# Tuning a nanobody against an ASCH domain protein

The target is an ASCH domain-containing protein from Marinifilaceae.

Target sequence: MSQIHFHSDFYEAIKNGNKIQTARVDEPAPQLGKGEAIFDDKPSIEIQITKVIHKRFEELTIEEIKKDGFDSKEELWSVLLGFYPDLKQTDHLMLIEFSTIKTD

Starting nanobody, numbered sequentially along the chain: QVQLQESGGGLVQPGGSLRLSCAASGFISDNTLLSWVRQAPGEGREWVSSIAVSNGNTYYADSVKGRFTIARDNVKNTLYLLMDSLKSDDTAVYYCARYVYDSYNIYRSWGQGTQVTVSS

Co-folded model of the target and the binder:
């Protein structure tokens, strides 16, 4: 069962099903299926990992960028460079799509 | 909650200079990127420049590289944009933006913006 670590600021968005994608750099791909979103100081949330895509940054569509919560490709690029200063637009990102498993 | 307040905009002639300021109130963590973004009338927002809080690295859009300088005063918790060699197509509202990250963080805050007008 795969575990995906998120900053605790995303807890409510993931719990509510509002955040359904994350992009990662230089991480092993998770397996599709049942997994957990884990946080430093919040309970874990059960998720279903539905899709794992590897794409070059330059190949991202505006729809994918907006799904991650950015307004433009240039905005996203500036944020990625801020955190990964050696990143190039031809480098691959891993997009992980998931849904939150509801509790009854 | 971090609040951002821009100032320093105004009317300037082509070739002129301005310094924009962005006062941040509240805690700015090391996992923060501070940015300037601009929006001309009727256009989408255009990223201008960023500084990473953790290491001080700076980044610039090609359209402003060599003309604009981003800087941060950690003591005053203030972000600056030094704009030289201004052109008419630099006319826009300039926003200070803050991003908090965990890979792809969307946690984004804006200021109210400050108008820069470059006209002959």
């Amino acid at each position: 069962m795969s575990q995906i670590h998120f900053h605790s600021d995303f807890y409510e968005a993931i719990k509510n099903g509002n955040k359904i994608q994350t992009a990662r750099v230089d991480e092993p791909a998770p397996q599709l299926g049942k997994g957990e979103a884990i946080f430093d100081d919040k309970p874990s949330i059960e998720i279903q990992i539905t899709k794992v895509i590897h794409k070059r940054f330059e190949e991202l569509t505006i729809e994918e960028i907006k799904k991650d919560g950015f307004d433009s490709k240039e905005e996203l690029w500036s944020v990625l460079l801020g955190f990964y200063p050696d990143l190039k637009q031809t480098d691959h990102l891993m997009l992980i799509e998931f849904s939150t498993i509801k509790t009854d | 909650q971090v609040q951002l307040q821009e100032s320093g905009g105004g009317l300037v002639q082509p070739g002129g200079s301005l310094r924009l300021s962005c006062a941040a109130s509240g805690f700015i963590s090391d996992n923060t990127l501070l940015s300037w973004v601009r929006q001309a009338p009727g256009e989408g927002r255009e990223w201008v420049s960023s500084i990473a809080v953790s290491n001080g690295n700076t980044y610039y859009a090609d359209s402003v590289k060599g003309r604009f300088t981003i800087a941060r005063d950690n003591v005053k918790n203030t972000l600056y944009l030094l704009m030289d060699s201004l052109k008419s197509d630099d006319t826009a509202v300039y926003y200070c933006a803050r991003y908090v990250y965990d890979s792809y963080n969307i946690y984004r805050s804006w200021g109210q913006g400050t108008q820069v007008t470059v006209s002959s």

All structures and binding outcomes here are computed predictions, not measurements.

## Y99M

The starting nanobody has no reliable pose on the target. What happens when flexible methionine replaces Y99 in its CDR3 loop?

Result: The mutant scores below the starting design, which remains the baseline. It also lacks a reliable pose, so contacts cannot explain the difference.

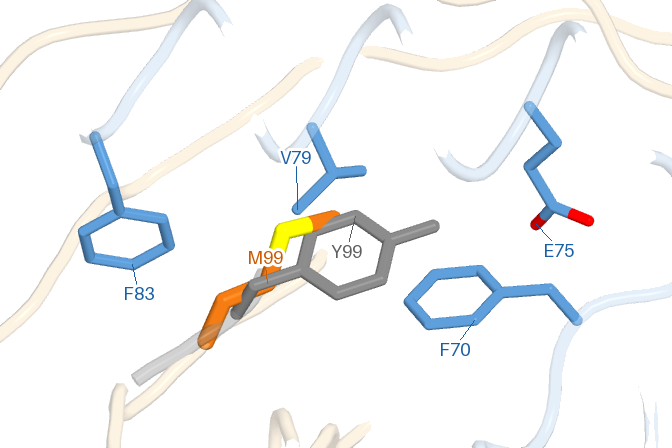
Y99M beside target F70, E75, V79 and F83, with the old side chain gray, the new one orange and target residues blue. Each close-up shows one of several predicted models, with close polar atoms joined by dashes; the text follows the consensus of the predictions, so the two can differ.

## Y101L + Y107S

With no contacts yet to go on, what comes of swapping two CDR3 tyrosines for leucine and serine?

Result: The pair is predicted to be beneficial and becomes the baseline. A credible pose emerges, with binder L101 against target F83 and binder S107 against target H7 and D9. Smaller side chains may let the loop settle, though this mutant cannot separate their contributions.

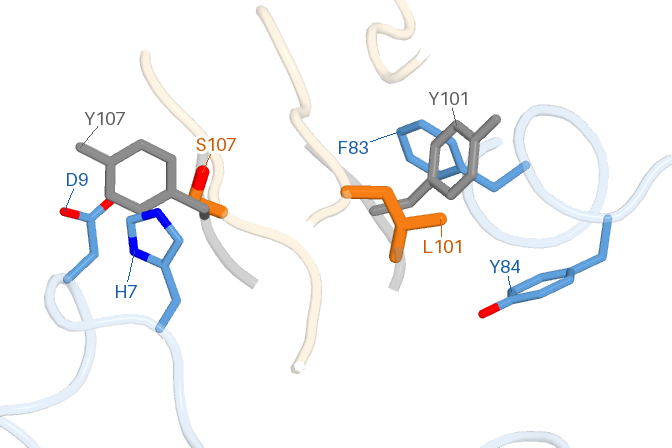
Y101L + Y107S near target H7, D9, F83 and Y84, with the old binder overlaid on the new pose.

## R108G

In CDR3, R108 forms salt bridges with target D71 and E75. How does glycine fare there?

Result: R108G is predicted to be harmful and is dropped. The pose becomes uncertain, plausibly because the positive charge anchored the loop to this acidic patch.

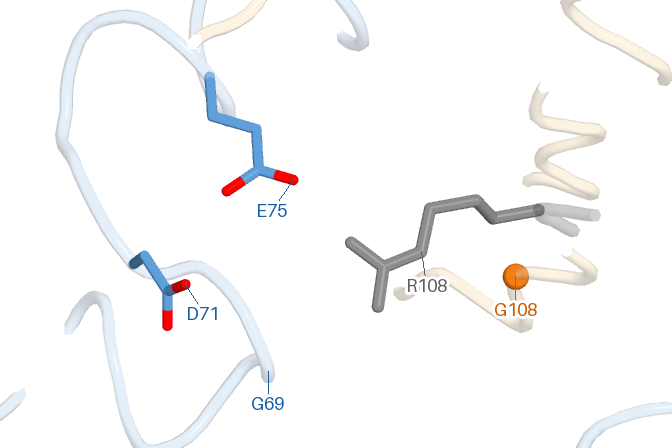
R108G near target G69, D71 and E75.

## L101K

Binder L101 rests against target F83. What does a charged lysine do at this CDR3 position?

Result: The substitution is predicted to be neutral, and leucine stays. Lysine touches target F83 and Y84, so its long hydrocarbon stem may stand in for leucine against the rings.

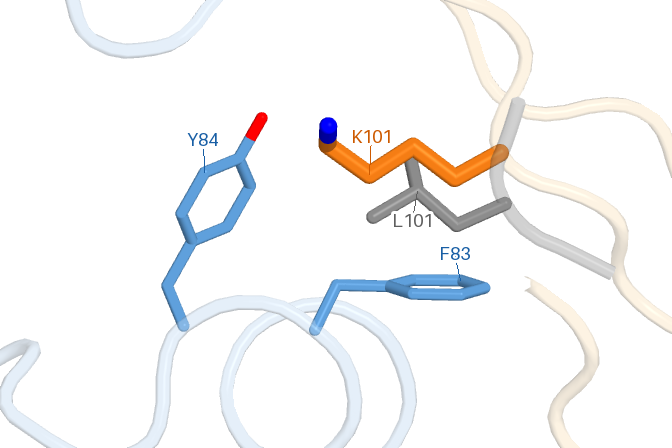
L101K beside target F83 and Y84.

## S103N + N105T

In CDR3, S103 has no consistent partner, while N105 touches target F6, H7 and F10. What if they become asparagine and threonine?

Result: This mutant scores above the baseline and replaces it. Binder N103 meets target H5 and hydrogen-bonds to target D40, while binder T105 touches target F6 and bonds to the backbone of target H7. The new hydrogen bonds may explain the gain, though neither substitution is isolated.

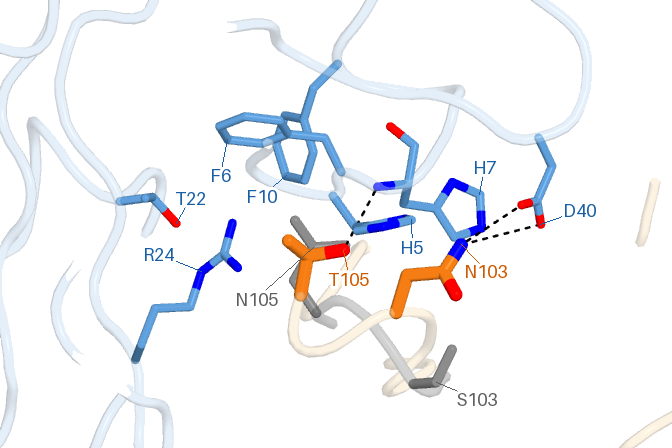
S103N + N105T among target H5, F6, H7, F10, R24 and D40.

## N31F + S107L

N31 in CDR1 grazes target F83, and S107 in CDR3 lies against target H7 and D9, hydrogen-bonding to the histidine. How do hydrophobic replacements perform?

Result: They are predicted to be strongly deleterious and are discarded. No dependable pose remains. Leucine cannot make serine's side-chain hydrogen bond, but the bulky phenylalanine could also be responsible.

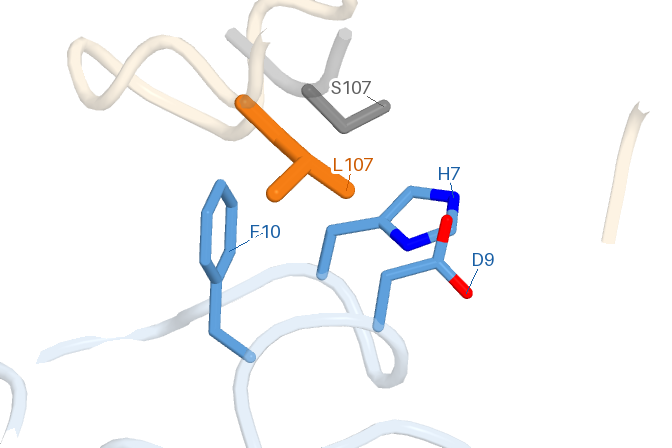
S107L near target H7, D9 and F10.

## Y99F

Binder Y99 sits among target F70, E75, V79 and F83, hydrogen-bonding to the glutamate. What happens without its hydroxyl?

Result: The mutant is expected to be a weaker binder, so tyrosine stays. Phenylalanine keeps the hydrophobic contacts but loses target E75. Despite new contacts elsewhere, binder I106 also loses target F70, and binder R108 its salt bridge to target D71. The hydroxyl probably helps position the loop.

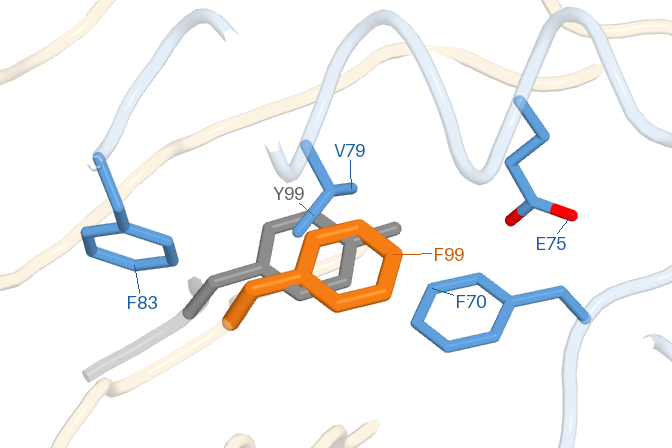
Y99F among target F70, E75, V79 and F83.

## S107Q

Binder S107 touches target D9 and hydrogen-bonds to target H7. How does a longer polar side chain compare?

Result: Glutamine scores below serine and is not kept. It reaches target D9 and F10 but loses H7, suggesting that it is too long to reproduce serine's bond.

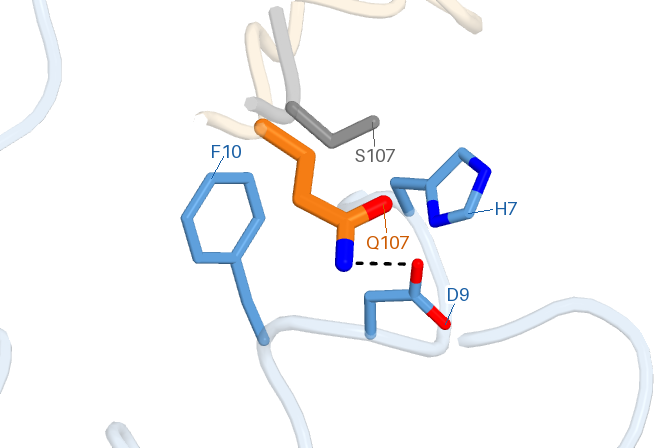
S107Q beside target H7, D9 and F10.

## S107Y

What if that same CDR3 serine, next to target H7 and D9, reverts to tyrosine?

Result: The reversion is predicted to be deleterious, and serine remains. Tyrosine contacts target H7, D9 and F10 without the hydrogen bond, and binder I106 loses target F83. This spot appears to prefer a small polar residue.

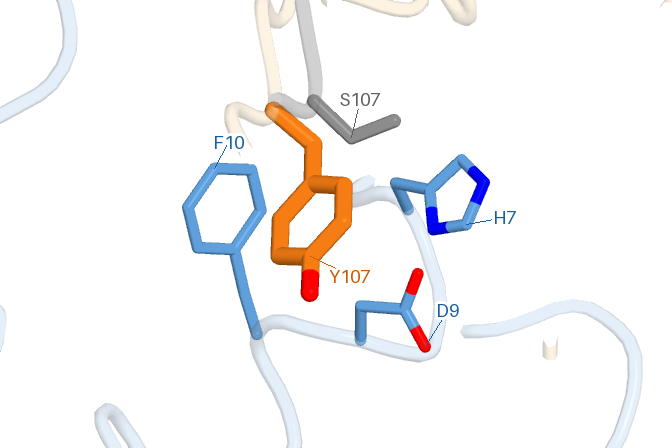
S107Y beside target H7, D9 and F10.

## D102G + I106Y

In CDR3, D102 lies near the similarly negative target D40, while I106 nestles against target F70, V79 and F83. What follows from removing the acid and enlarging the hydrophobic residue?

Result: The mutant scores far below the baseline and is set aside. It has no trustworthy pose. Tyrosine may crowd the hydrophobic patch, or glycine may loosen the loop.

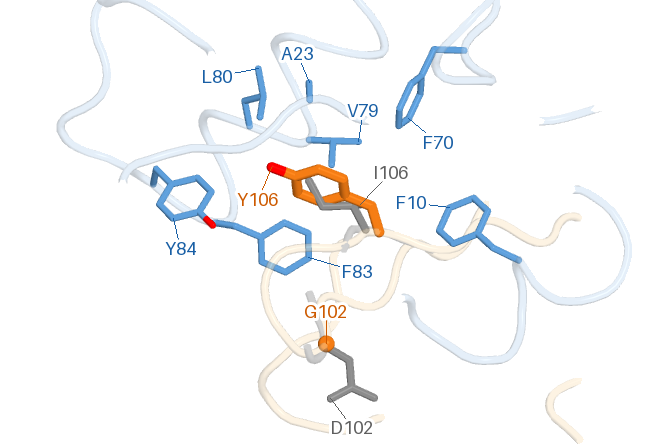
D102G + I106Y with target F10, F70, V79, F83 and nearby residues.

## Y104G

Y104 in CDR3 leans on target R24 and E27, and its backbone hydrogen-bonds to that arginine. What does removing its side chain do?

Result: Y104G is predicted to be strongly beneficial and joins the baseline. The backbone bond survives, and binder framework residues R45 and W47 gain contacts with target D71 and E75, respectively. Less bulk or greater backbone freedom may let the nanobody seat better.

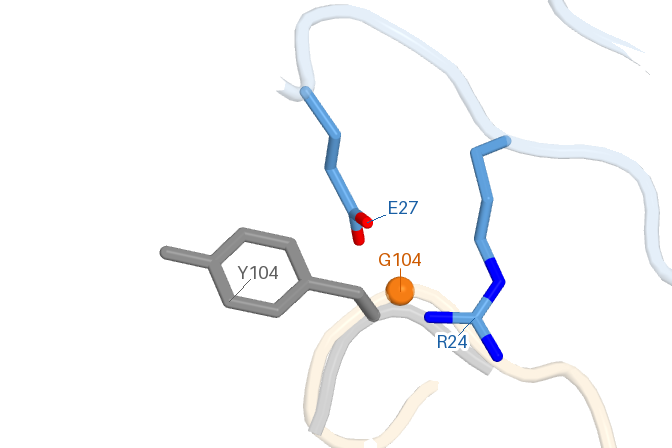
Y104G near target R24 and E27.

## L101Y + T105D

Binder L101 touches target F83, while binder T105 touches target F6 and bonds to the backbone of target H7. How do tyrosine and aspartate compare at these CDR3 positions?

Result: A much weaker binder is expected, so the baseline holds. The aspartate gains a salt bridge to target R24 and the tyrosine reaches target Y84, but binder L33 and Y99 both lose target F83. Disturbed packing may outweigh the gains, with either substitution the possible cause.

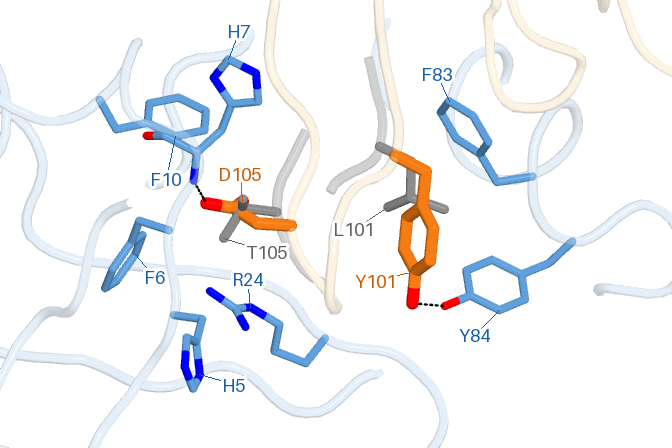
L101Y + T105D with target F6, H7, F10, R24, F83 and Y84.

## D102E

Binder D102 now touches target H7 and remains near target D40. What if this CDR3 acid grows by one carbon?

Result: Glutamate is predicted to be helpful and is carried forward. Its own contacts, including the nearby like charge, are unchanged. Binder N103, however, gains hydrogen bonds to target D40 and the backbone of target F6. The benefit may therefore be indirect, although binder G104 loses its backbone bond and the recent framework contacts disappear.

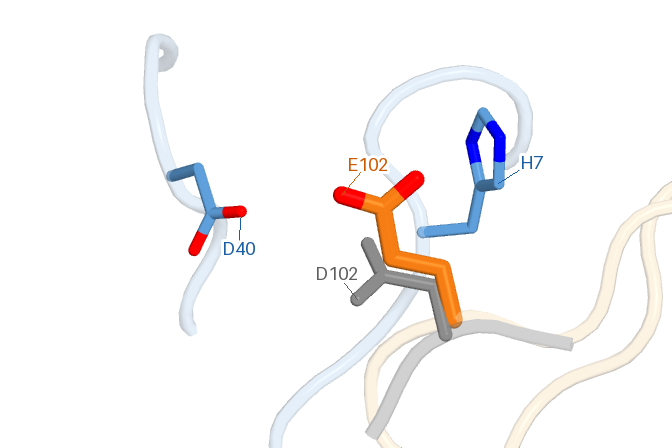
D102E beside target H7 and D40.

## T32E + R108Y

T32 in CDR1 brushes target F83, and R108 in CDR3 pairs with target D71 and E75. What do glutamate and tyrosine do in their places?

Result: The combination is predicted to be very harmful and is dropped. The glutamate still only brushes target F83, while the tyrosine skims target G69 and makes no salt bridges. Losing the positive charge is a likely cause, consistent with R108G, though T32E may contribute.

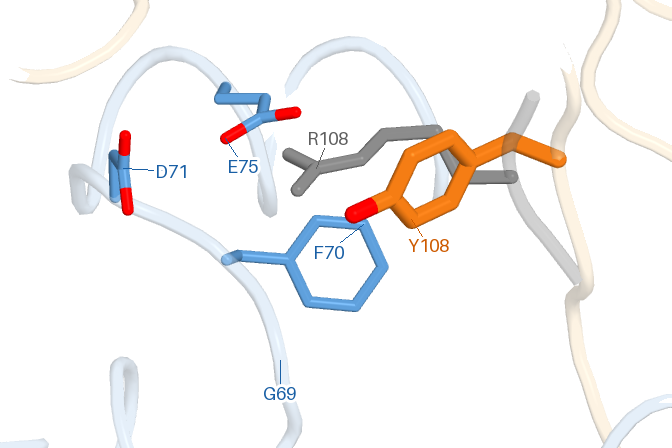
R108Y near target G69, F70, D71 and E75.

## Y59Q + Y99F

Y59 in CDR2 lies against target L81 and G82, while binder Y99 bonds to target E75 beside the hydrophobic patch. How does changing both play out?

Result: The pair scores below the baseline, and both tyrosines stay. Binder Q59 switches to target S78, bonding to its backbone, while binder F99 again loses target E75. Since Y99F alone is also predicted to be harmful, the effect of Y59Q is unclear.

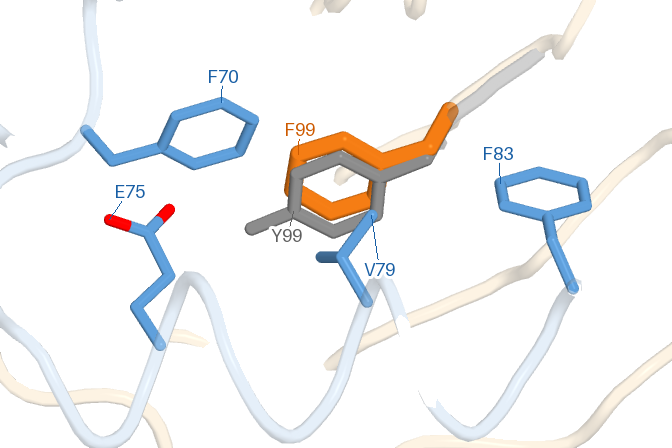
Y99F with target F70, E75, V79 and F83.

## N103V

N103 in CDR3 hydrogen-bonds to target H5, D40 and the F6 backbone, and its own backbone bonds to target R24. How does valine, similar in size but nonpolar, perform?

Result: Valine is predicted to be strongly deleterious, so asparagine stays. Only contact with target H5 remains at this position, suggesting that the amide's hydrogen bonds matter greatly.

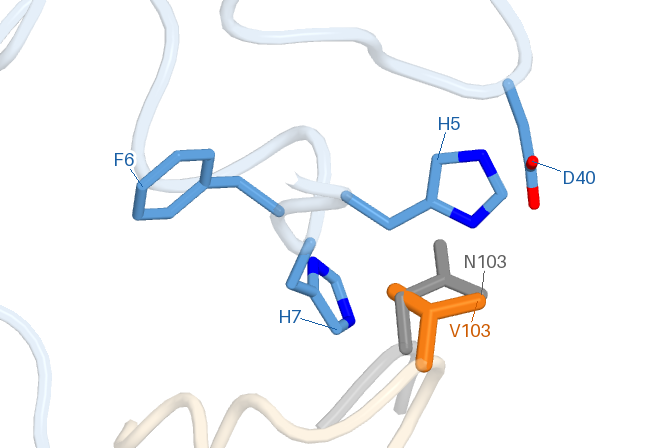
N103V among target H5, F6, H7 and D40.

## T32I + Y99W

Binder T32 lightly contacts target F83, and binder Y99 touches target F70, E75, V79 and F83. What happens when both grow larger?

Result: This mutant is expected to be a much weaker binder and is not adopted. Isoleucine still makes little contact, while tryptophan keeps tyrosine's neighbors but lacks the hydrogen bond to target E75. That loss echoes Y99F, although added bulk at either position could also matter.

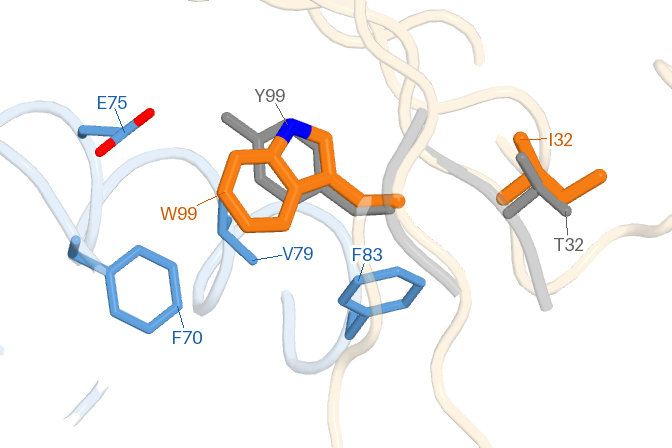
T32I + Y99W near target F70, E75, V79 and F83.

## What this target wants

The best design carries Y101L + D102E + S103N + Y104G + N105T + Y107S, all in CDR3. It scores far above the start and has a confidently predicted interface.

Final sequence: QVQLQESGGGLVQPGGSLRLSCAASGFISDNTLLSWVRQAPGEGREWVSSIAVSNGNTYYADSVKGRFTIARDNVKNTLYLLMDSLKSDDTAVYYCARYVLENGTISRSWGQGTQVTVSS

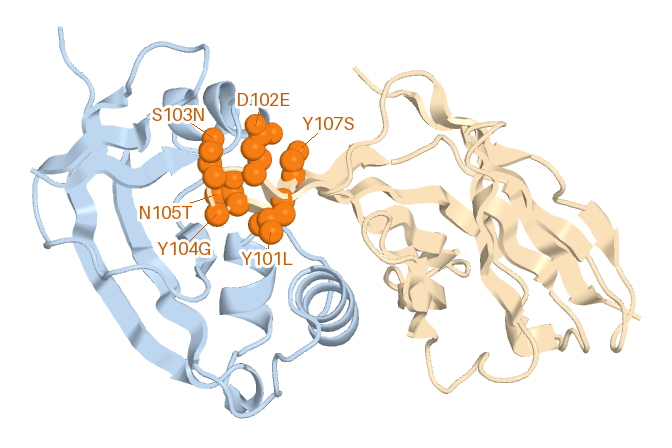
The final complex, with the target pale blue, the binder pale orange and side chains that differ from the start as orange spheres.

The predictions favor hydrophobic cover for the target patch around F70, V79 and F83, supplied by binder L33, Y99, L101 and I106, with binder W47 and Y59 alongside. Position 99 prefers tyrosine, whose hydroxyl reaches target E75, while position 101 also accepts lysine. Binder R108 provides a positive charge for target D71 and E75.

Around target H5, H7, D9 and D40, the predictions favor compact hydrogen-bonding residues: binder N103 and S107, accompanied by T105. Within that loop, glutamate scores above aspartate at 102, and glycine far above tyrosine at 104.

They disfavor bulk at binder position 107, nonpolar valine at 103, and loss of the hydroxyl at 99 or the charge at 108. Extra contacts alone do not guarantee stronger predicted binding, especially when existing ones are lost in exchange.